The binding site on TssJ, a lipoprotein of the type VI secretion system, poses a problem of mixed chemistry. Greasy side chains on a short helix and nearby loops sit among amides, charges and exposed backbone. A binder has to cover the oily patches without leaving polar groups stranded.

The target, from the Bacteroidota/Chlorobiota group, is: MKKNIHYILIFSFLIFFIEGCDEGISPEEEPLVAEAHGIEGTLYFTNWPPADSVIDLRLVAFLNYPPVDIISEVLQGRAKYTDKLPYGVDSINFTLILNPLPADTIRCIAVGQQFGNNIQEDWRLVGVYYTPGDSSFPGRVFIPPDSIVGGINIKVDYKKLPPQP

The starting binder, a 91-residue helical miniprotein, is: DYEELLKEFKKIYKKFQKIWKDPEDDEDVKEILEEILKSIKKLIKRINKALRELASSKSDEENEDYIRRYKLMLLLAEDLEREVEKKLKKQ

Co-folded model of the target and the binder:
């Protein structure tokens, strides 16, 4: 869990846990702690390439589809990404908080790999989220306000990479 | 602000890319690389200033998002600076 999220949760002792102290003096927690919205799920990995070709690895949520490219979408505030994902694991759970991006439809959720030393150019998608039962187009996910949408599961098979957008 | 710095980075990066797509300008390449190096060093200073100002302002989600985006731009700018310096040593 990211340090900022941890501090927010601790700080938000808040407020509804202390209903016995709901009289008058407790500051009402108006959404001063921004309510979080985002996605969570599990990434499954098979057929890892050599470690030196996986320079960086991130789960990315794109507001646009097709994206111009990963770096450009991030710089322009149209994508968010997780911290660096570990190499060599069979699976990992993730949570991606999209704040301050608006609660809206995410048009593509993918795993991106930096495969070469050019930080600007050397990225590829290695897994894409699909709505269950439909692998013809990246799954779109509507994120309601103040909600973490779960069940965003992606299989990353390095022997069968997705079409690159 | 952030958008102005991003525009400047894109302009510098495009100028760098053009060097390797237009081979007729070999003798001008050193001058262009030196100009790019001056521009990128100035941009790096402006990005660092913006990061310091954001670090001293109150912490909220929007400021944290801009800090992340500035840090990515800084990483890219520093990488470009190193590539330009490397190319200049070969001139």

All structures and effects here are model predictions, untested by experiment. Each round makes substitutions in the parent, meaning the best design so far.

Problem: Binder Glu62, on helix 3, only grazes target Pro100. Is E62I predicted to make the binder stickier?

Solution: Yes, stickier, and it becomes the parent. Ile62 rests against Pro100, whose nonpolar ring probably prefers a hydrocarbon to a carboxylate. The gain comes despite a lost hydrogen bond from binder Gln17 to target Glu121.

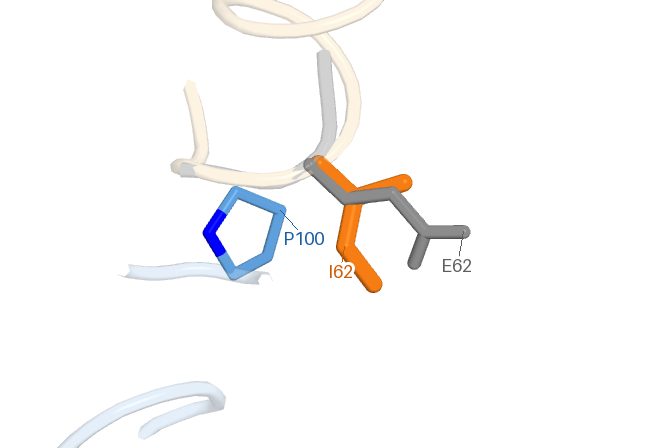
E62I beside target Pro100, with the old side chain gray, the new one orange and the target blue. Only one of the repeated predictions is pictured each time, with dashes for its possible hydrogen bonds; some don't hold up in repeat predictions, and the text doesn't count them.

Problem: On helix 3, binder Glu61 hydrogen-bonds to target Asn99, while Leu76 contacts target Ile119 and Gln120. Should E61R with L76M be considered a predicted gain of binding?

Solution: No, it loses heavily. The model cannot place this binder reliably, so neither the charge reversal nor the longer methionine can be singled out.

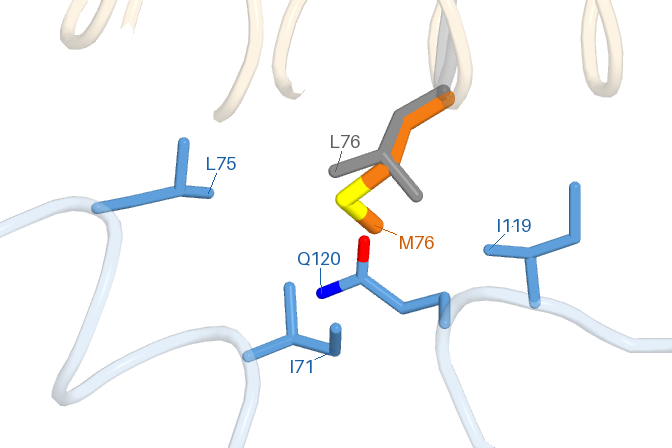
L76M overlaid on the parent's pose, with target Ile71, Leu75, Ile119 and Gln120.

Problem: Binder Glu61 bonds to target Asn99, while Glu64 and Glu83, on the same helix, have no stable partner. Is the E61D, E64I, E83L variant predicted to bind better, worse or the same?

Solution: About the same, so the parent stays. The pose shifts, Asp61 touches Asn99 and Pro100 without the hydrogen bond, and binder Leu72 reaches target Ile71. Neither new hydrophobic residue finds the target.

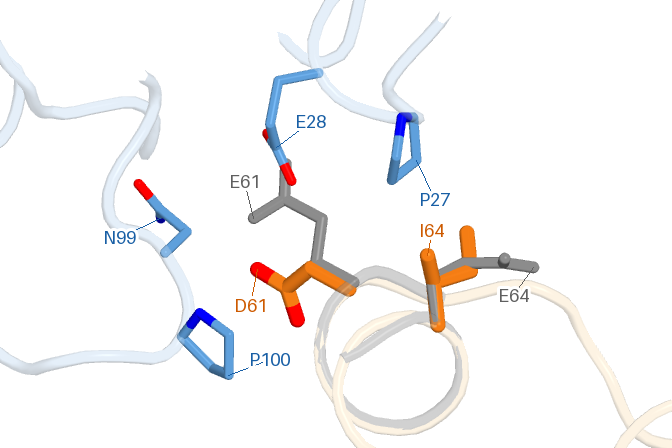
E61D and E64I with target Pro27, Glu28, Asn99 and Pro100, the parent overlaid on the new pose.

Problem: The binder's Leu75, on helix 3, lies against target Ile119. How is L75Y expected to bind compared with the parent?

Solution: Far more weakly, with no dependable pose. A large, hydroxyl-tipped ring may not fit where leucine meets isoleucine.

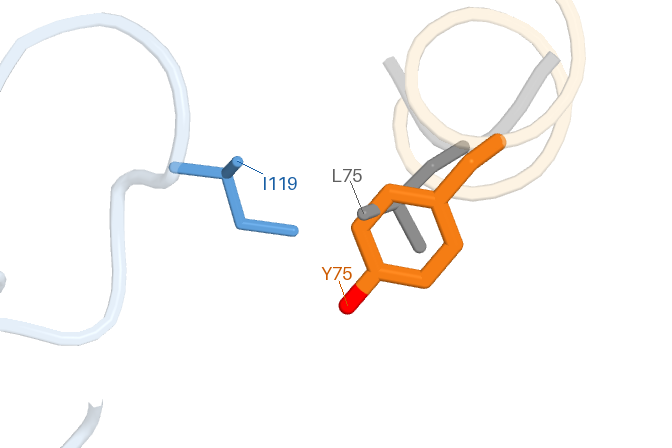
L75Y beside target Ile119.

Problem: Binder Arg69, on helix 3, hydrogen-bonds to the backbone of the target's Leu75. Does R69Q make the modelled binder stickier?

Solution: No, much less sticky, and the pose becomes uncertain. Glutamine can donate hydrogen bonds too, but probably lacks the reach and positive charge that suit a carbonyl near a helix's end.

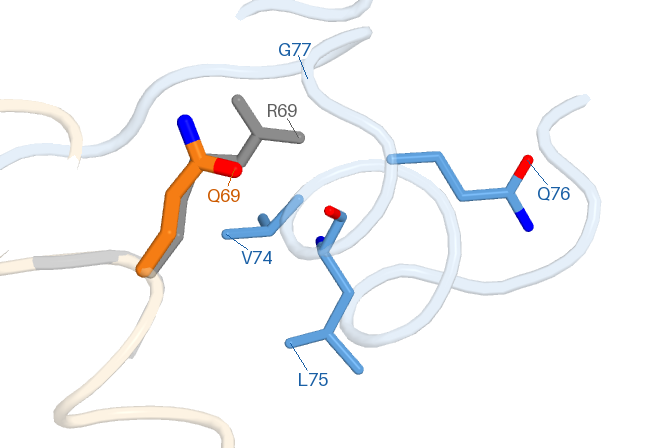
R69Q overlaid on the parent's pose, with target Val74, Leu75, Gln76 and Gly77.

Problem: Binder Ile62 covers target Pro100, and Met73, also on helix 3, brushes target Leu75. Is I62R with M73F a predicted gain-of-binding variant?

Solution: No, it loses a great deal. Both new residues only skim those partners. Binder Arg69 now leans on target Leu75, but binder Leu75 lets go of target Ile119. A charge beside Pro100 may hurt again, though M73F could also be responsible.

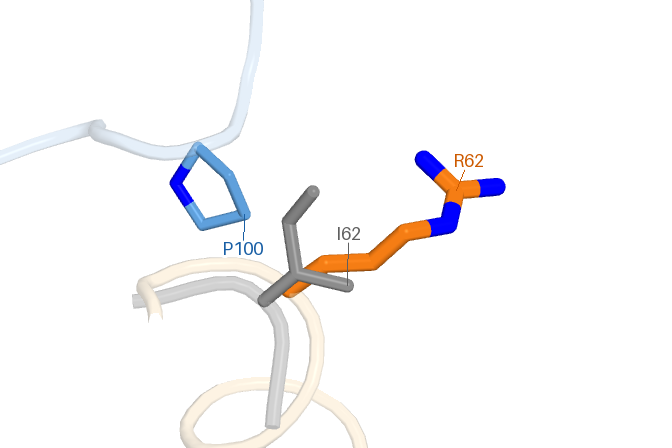
I62R beside target Pro100.

Problem: On helix 1, binder Tyr2 hydrogen-bonds to the backbone of target Leu75, and Gln17 grazes target Glu121. Is Y2F with Q17A computed to bind better, worse or the same?

Solution: Far worse. Phe2 touches Leu75 but has no hydroxyl to bond with, and Ala17 makes no lasting contact. The missing hydroxyl is the likelier cause, although the pair is not separated.

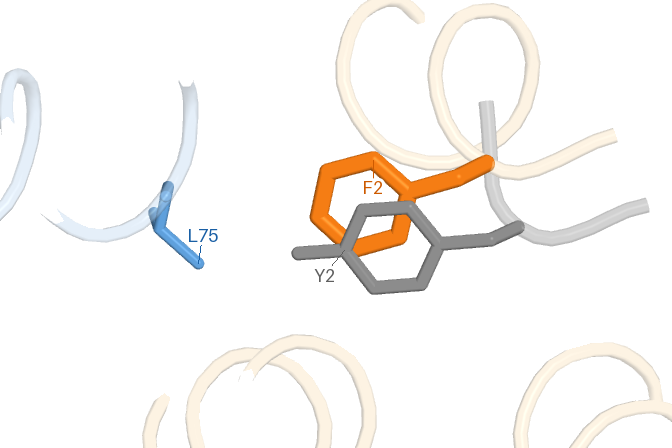
Y2F beside target Leu75.

Problem: Binder Asp60 sits in a loop with no target partner, while Leu72, on helix 3, nestles against target Val74 and Leu75. How should D60E with L72I bind relative to the parent?

Solution: Much more weakly, the model predicts, and it settles on no convincing pose. Isoleucine branches closer to the backbone, which may spoil a snug fit, but D60E cannot be cleared.

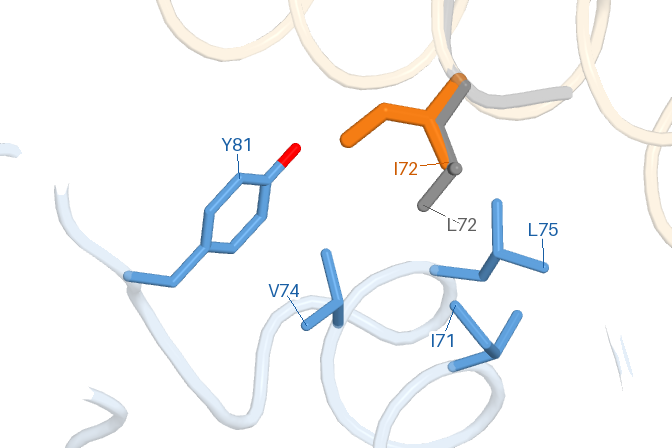
L72I overlaid on the parent's pose, with target Ile71, Val74, Leu75 and Tyr81.

Problem: On helix 1, binder Phe9 and Lys10 just reach target Gln120 and Gln76, respectively. Are F9Y and K10F expected to make the binder stickier?

Solution: Yes, stickier, and both pass into the new parent. Tyr9 hydrogen-bonds to Gln120, and Phe10 settles against target Ser72 and Leu75. A hydroxyl for the amide and a ring for the helix surface could both contribute.

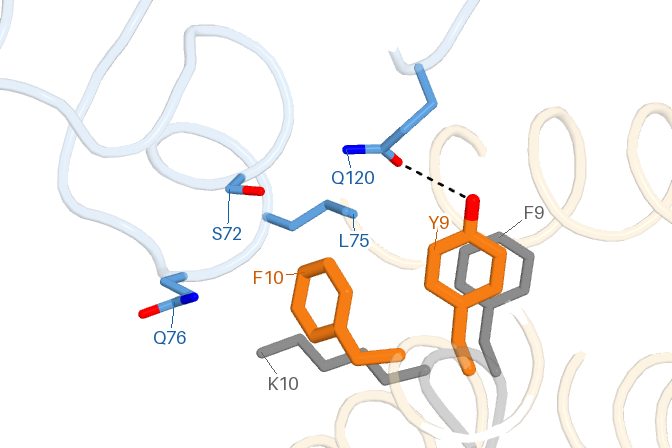
F9Y and K10F with target Ser72, Leu75, Gln76 and Gln120.

Problem: Binder Glu83, late in helix 3, has no regular contact with the target. Does E83L alone count as a predicted gain of binding?

Solution: No, binding is neutral and the parent stays. Leu83 also finds no partner, so its greasiness presumably buys nothing.

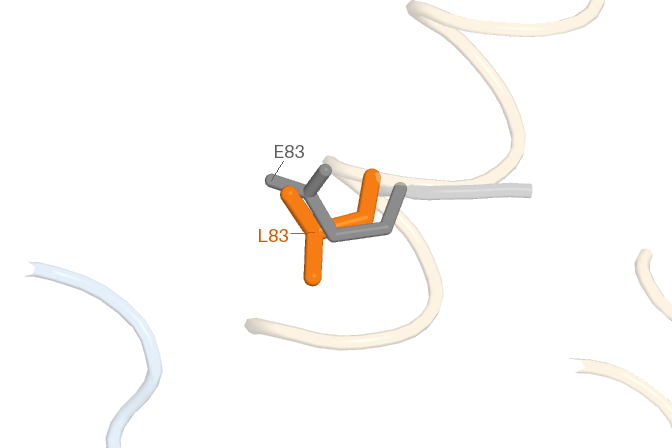
E83L, with no target residue near enough to draw.

Problem: In the current parent, Gln17 hydrogen-bonds to target Glu121, loop residue Asp25 has no partner, and Leu76 touches target Ile71, Leu75, Ile119 and Gln120. Is the Q17S, D25S, L76V variant predicted to bind better, worse or the same?

Solution: Better, and all three carry forward. Neither serine engages the target, and Val76 keeps only Ile119. Elsewhere, binder Asp79 bonds to the Ile119 backbone, Met73 meets target Leu75, and Phe10 trades that leucine for target Gln76. The smaller valine may let its neighbors settle closer, though its share is not isolated.

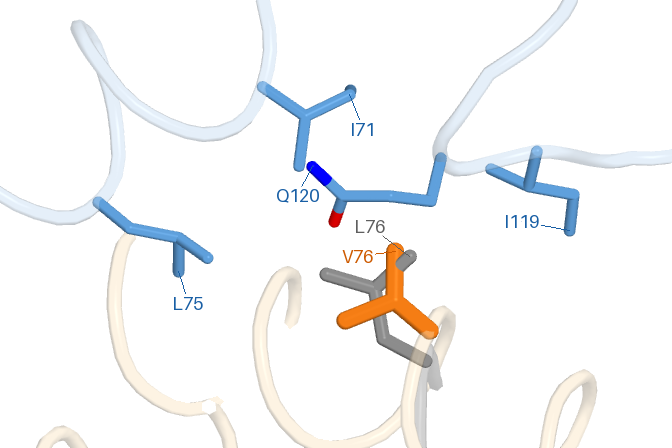
L76V with target Ile71, Leu75, Ile119 and Gln120.

Problem: Binder Glu61 bonds to target Asn99 and touches Pro100, while Asp79, on helix 3, lies against target Ile119 and bonds to its backbone. How does E61D with D79N compare in predicted binding?

Solution: It binds about as the parent does and is set aside. Asn79 adds a bond to the backbone of target Asn117, while Asp61 nearly loses touch with its partners. The effects may cancel, or both may be small.

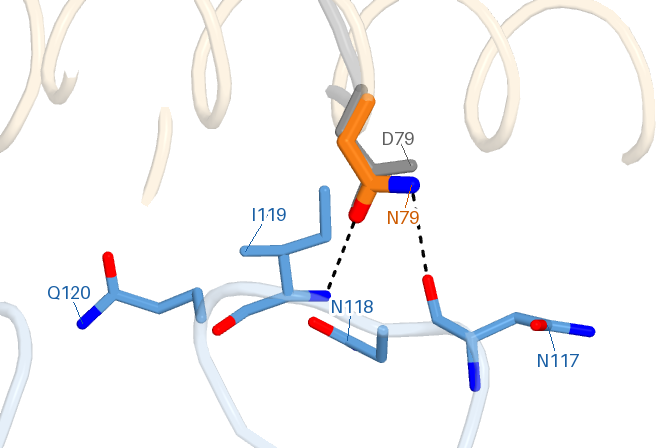
D79N with target Asn117, Asn118, Ile119 and Gln120.

Problem: Binder Lys58 is a loop residue without a target partner, and Asp79 holds the backbone of target Ile119. Is K58P with D79N predicted to be stickier?

Solution: No, about equally sticky, so the parent stands. Pro58 stays off the target. Asn79 again bonds to both Asn117 and Ile119, this time with Glu61 intact, suggesting the extra bond is worth little.

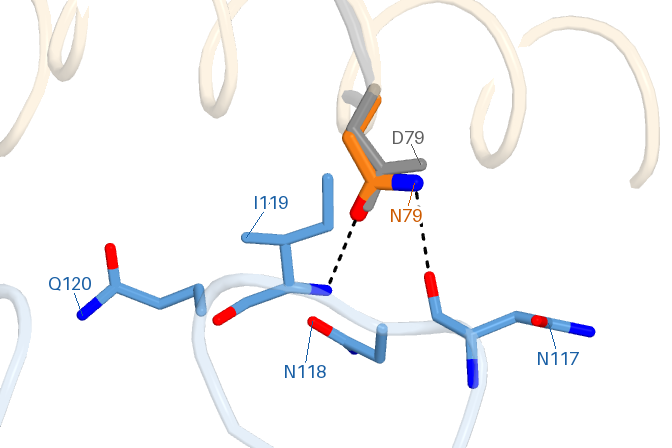
D79N beside target Asn117, Asn118, Ile119 and Gln120.

Problem: Binder Arg82 lies free of the target, one turn beyond Asp79 and its contact with target Ile119. Should D79N with R82Q be considered a modelled gain of binding?

Solution: No, binding is neutral, and neither is kept. Gln82 finds no partner, and Asn79 makes the same backbone bonds, perhaps merely replacing bonds to water.

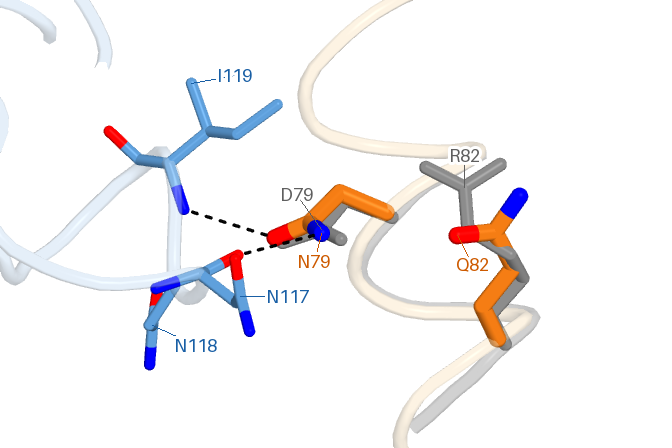
D79N and R82Q with target Asn117, Asn118 and Ile119.

Problem: Binder Ala50, on helix 2, makes no lasting target contact, while Asp79 bonds to target Ile119. Is A50G with D79N expected to bind better, worse or the same?

Solution: About the same, leaving the parent in place. Gly50 stays clear of the target, Asn79 repeats its bonds, and binder Met73 slips off target Leu75. Position 79 seems to accept either acid or amide.

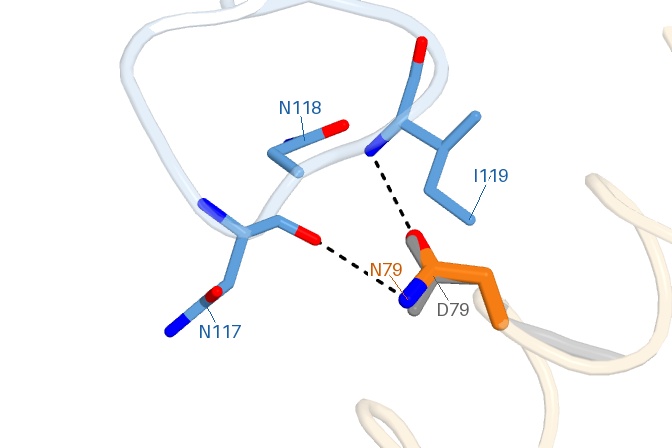
D79N with target Asn117, Asn118 and Ile119.

Problem: Binder Asp65, on helix 3, forms a salt bridge with target Lys80 and touches Pro100. How is D65N predicted to bind compared with the parent?

Solution: Far more weakly. The binder takes a different pose, with Asn65 disengaged. Asparagine is nearly the same size as aspartate, so the lost charge is the probable cause.

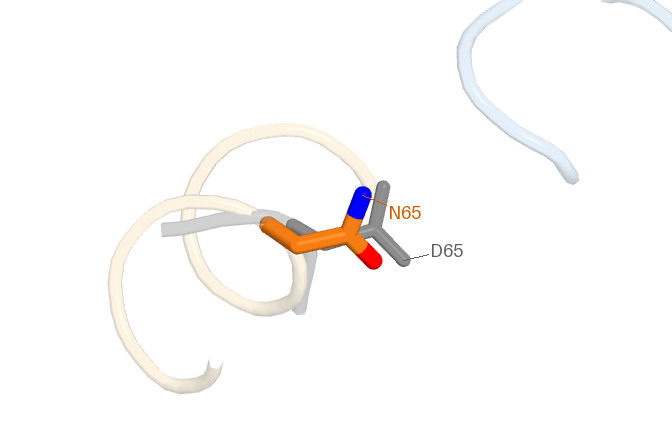
D65N, with the parent overlaid on the new pose and no target residue near enough to draw.

Problem: Binder Tyr2 bonds to the backbone of target Leu75, and Asp65 pairs with target Lys80. Do Y2R and D65Y make the modelled binder stickier?

Solution: No, less sticky. Arg2 loses contact, and Tyr65 gives up the salt bridge to lie against target Pro100 and Leu101. Binder Tyr9 and Phe10 gain contact with target Leu75 as Met73 loses it, and Tyr9 also leans on target Gln120. This new packing may explain why the drop is milder than for D65N.

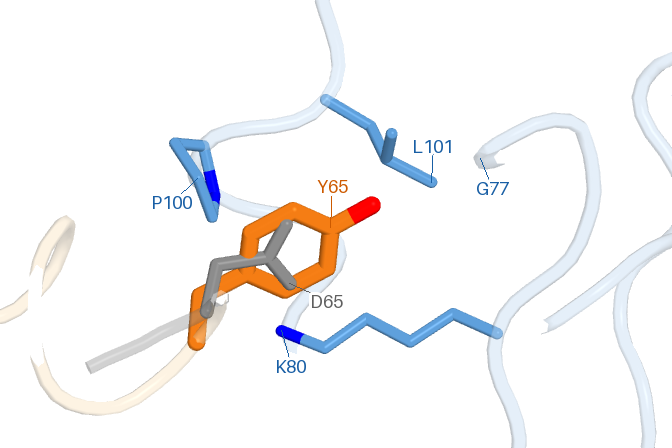
D65Y with target Gly77, Lys80, Pro100 and Leu101.

The best design comes from round 11 and carries F9Y, K10F, Q17S, D25S, E62I and L76V. It is predicted to bind far better than the start, with a confidently modelled interface.

Its sequence is: DYEELLKEYFKIYKKFSKIWKDPESDEDVKEILEEILKSIKKLIKRINKALRELASSKSDEINEDYIRRYKLMLLVAEDLEREVEKKLKKQ

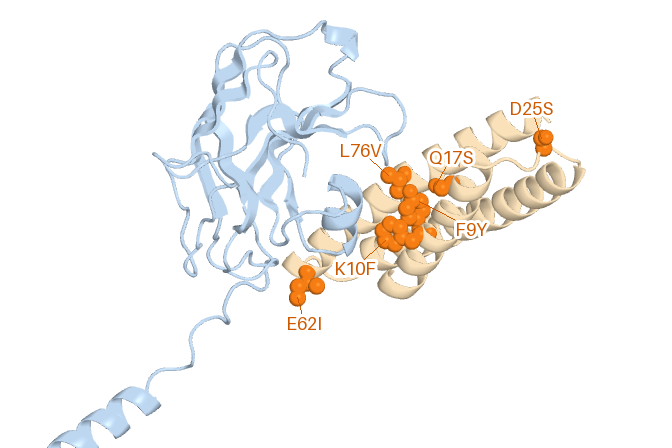
The final complex, with the target pale blue, the binder pale orange and substituted side chains as orange spheres.

The predictions favor a binder that surrounds target Leu75 with hydrophobic side chains, here Leu6, Leu72 and Met73, and hydrogen-bonds to its backbone through Tyr2 and Arg69. Target Ile119 suits compact aliphatic partners, the binder's Leu75 and Val76, with an acid or amide at 79 for its backbone. On helix 1, Tyr9, Phe10 and Tyr13 offer rings and hydroxyls to the target's Ser72, Gln76, Gln120 and Glu121. Target Lys80 calls for a negative charge at binder position 65. Nearby, isoleucine is favored over glutamate at 62, although its Pro100 contact is not among the final model's steady ones.

The models argue against tyrosine at binder position 75, glutamine at 69 and removing the charge at 65. Less certainly, they discourage replacing Tyr2 or Leu72. Added grease that never reaches the target brings no predicted benefit, and an extra hydrogen bond need not bring any either.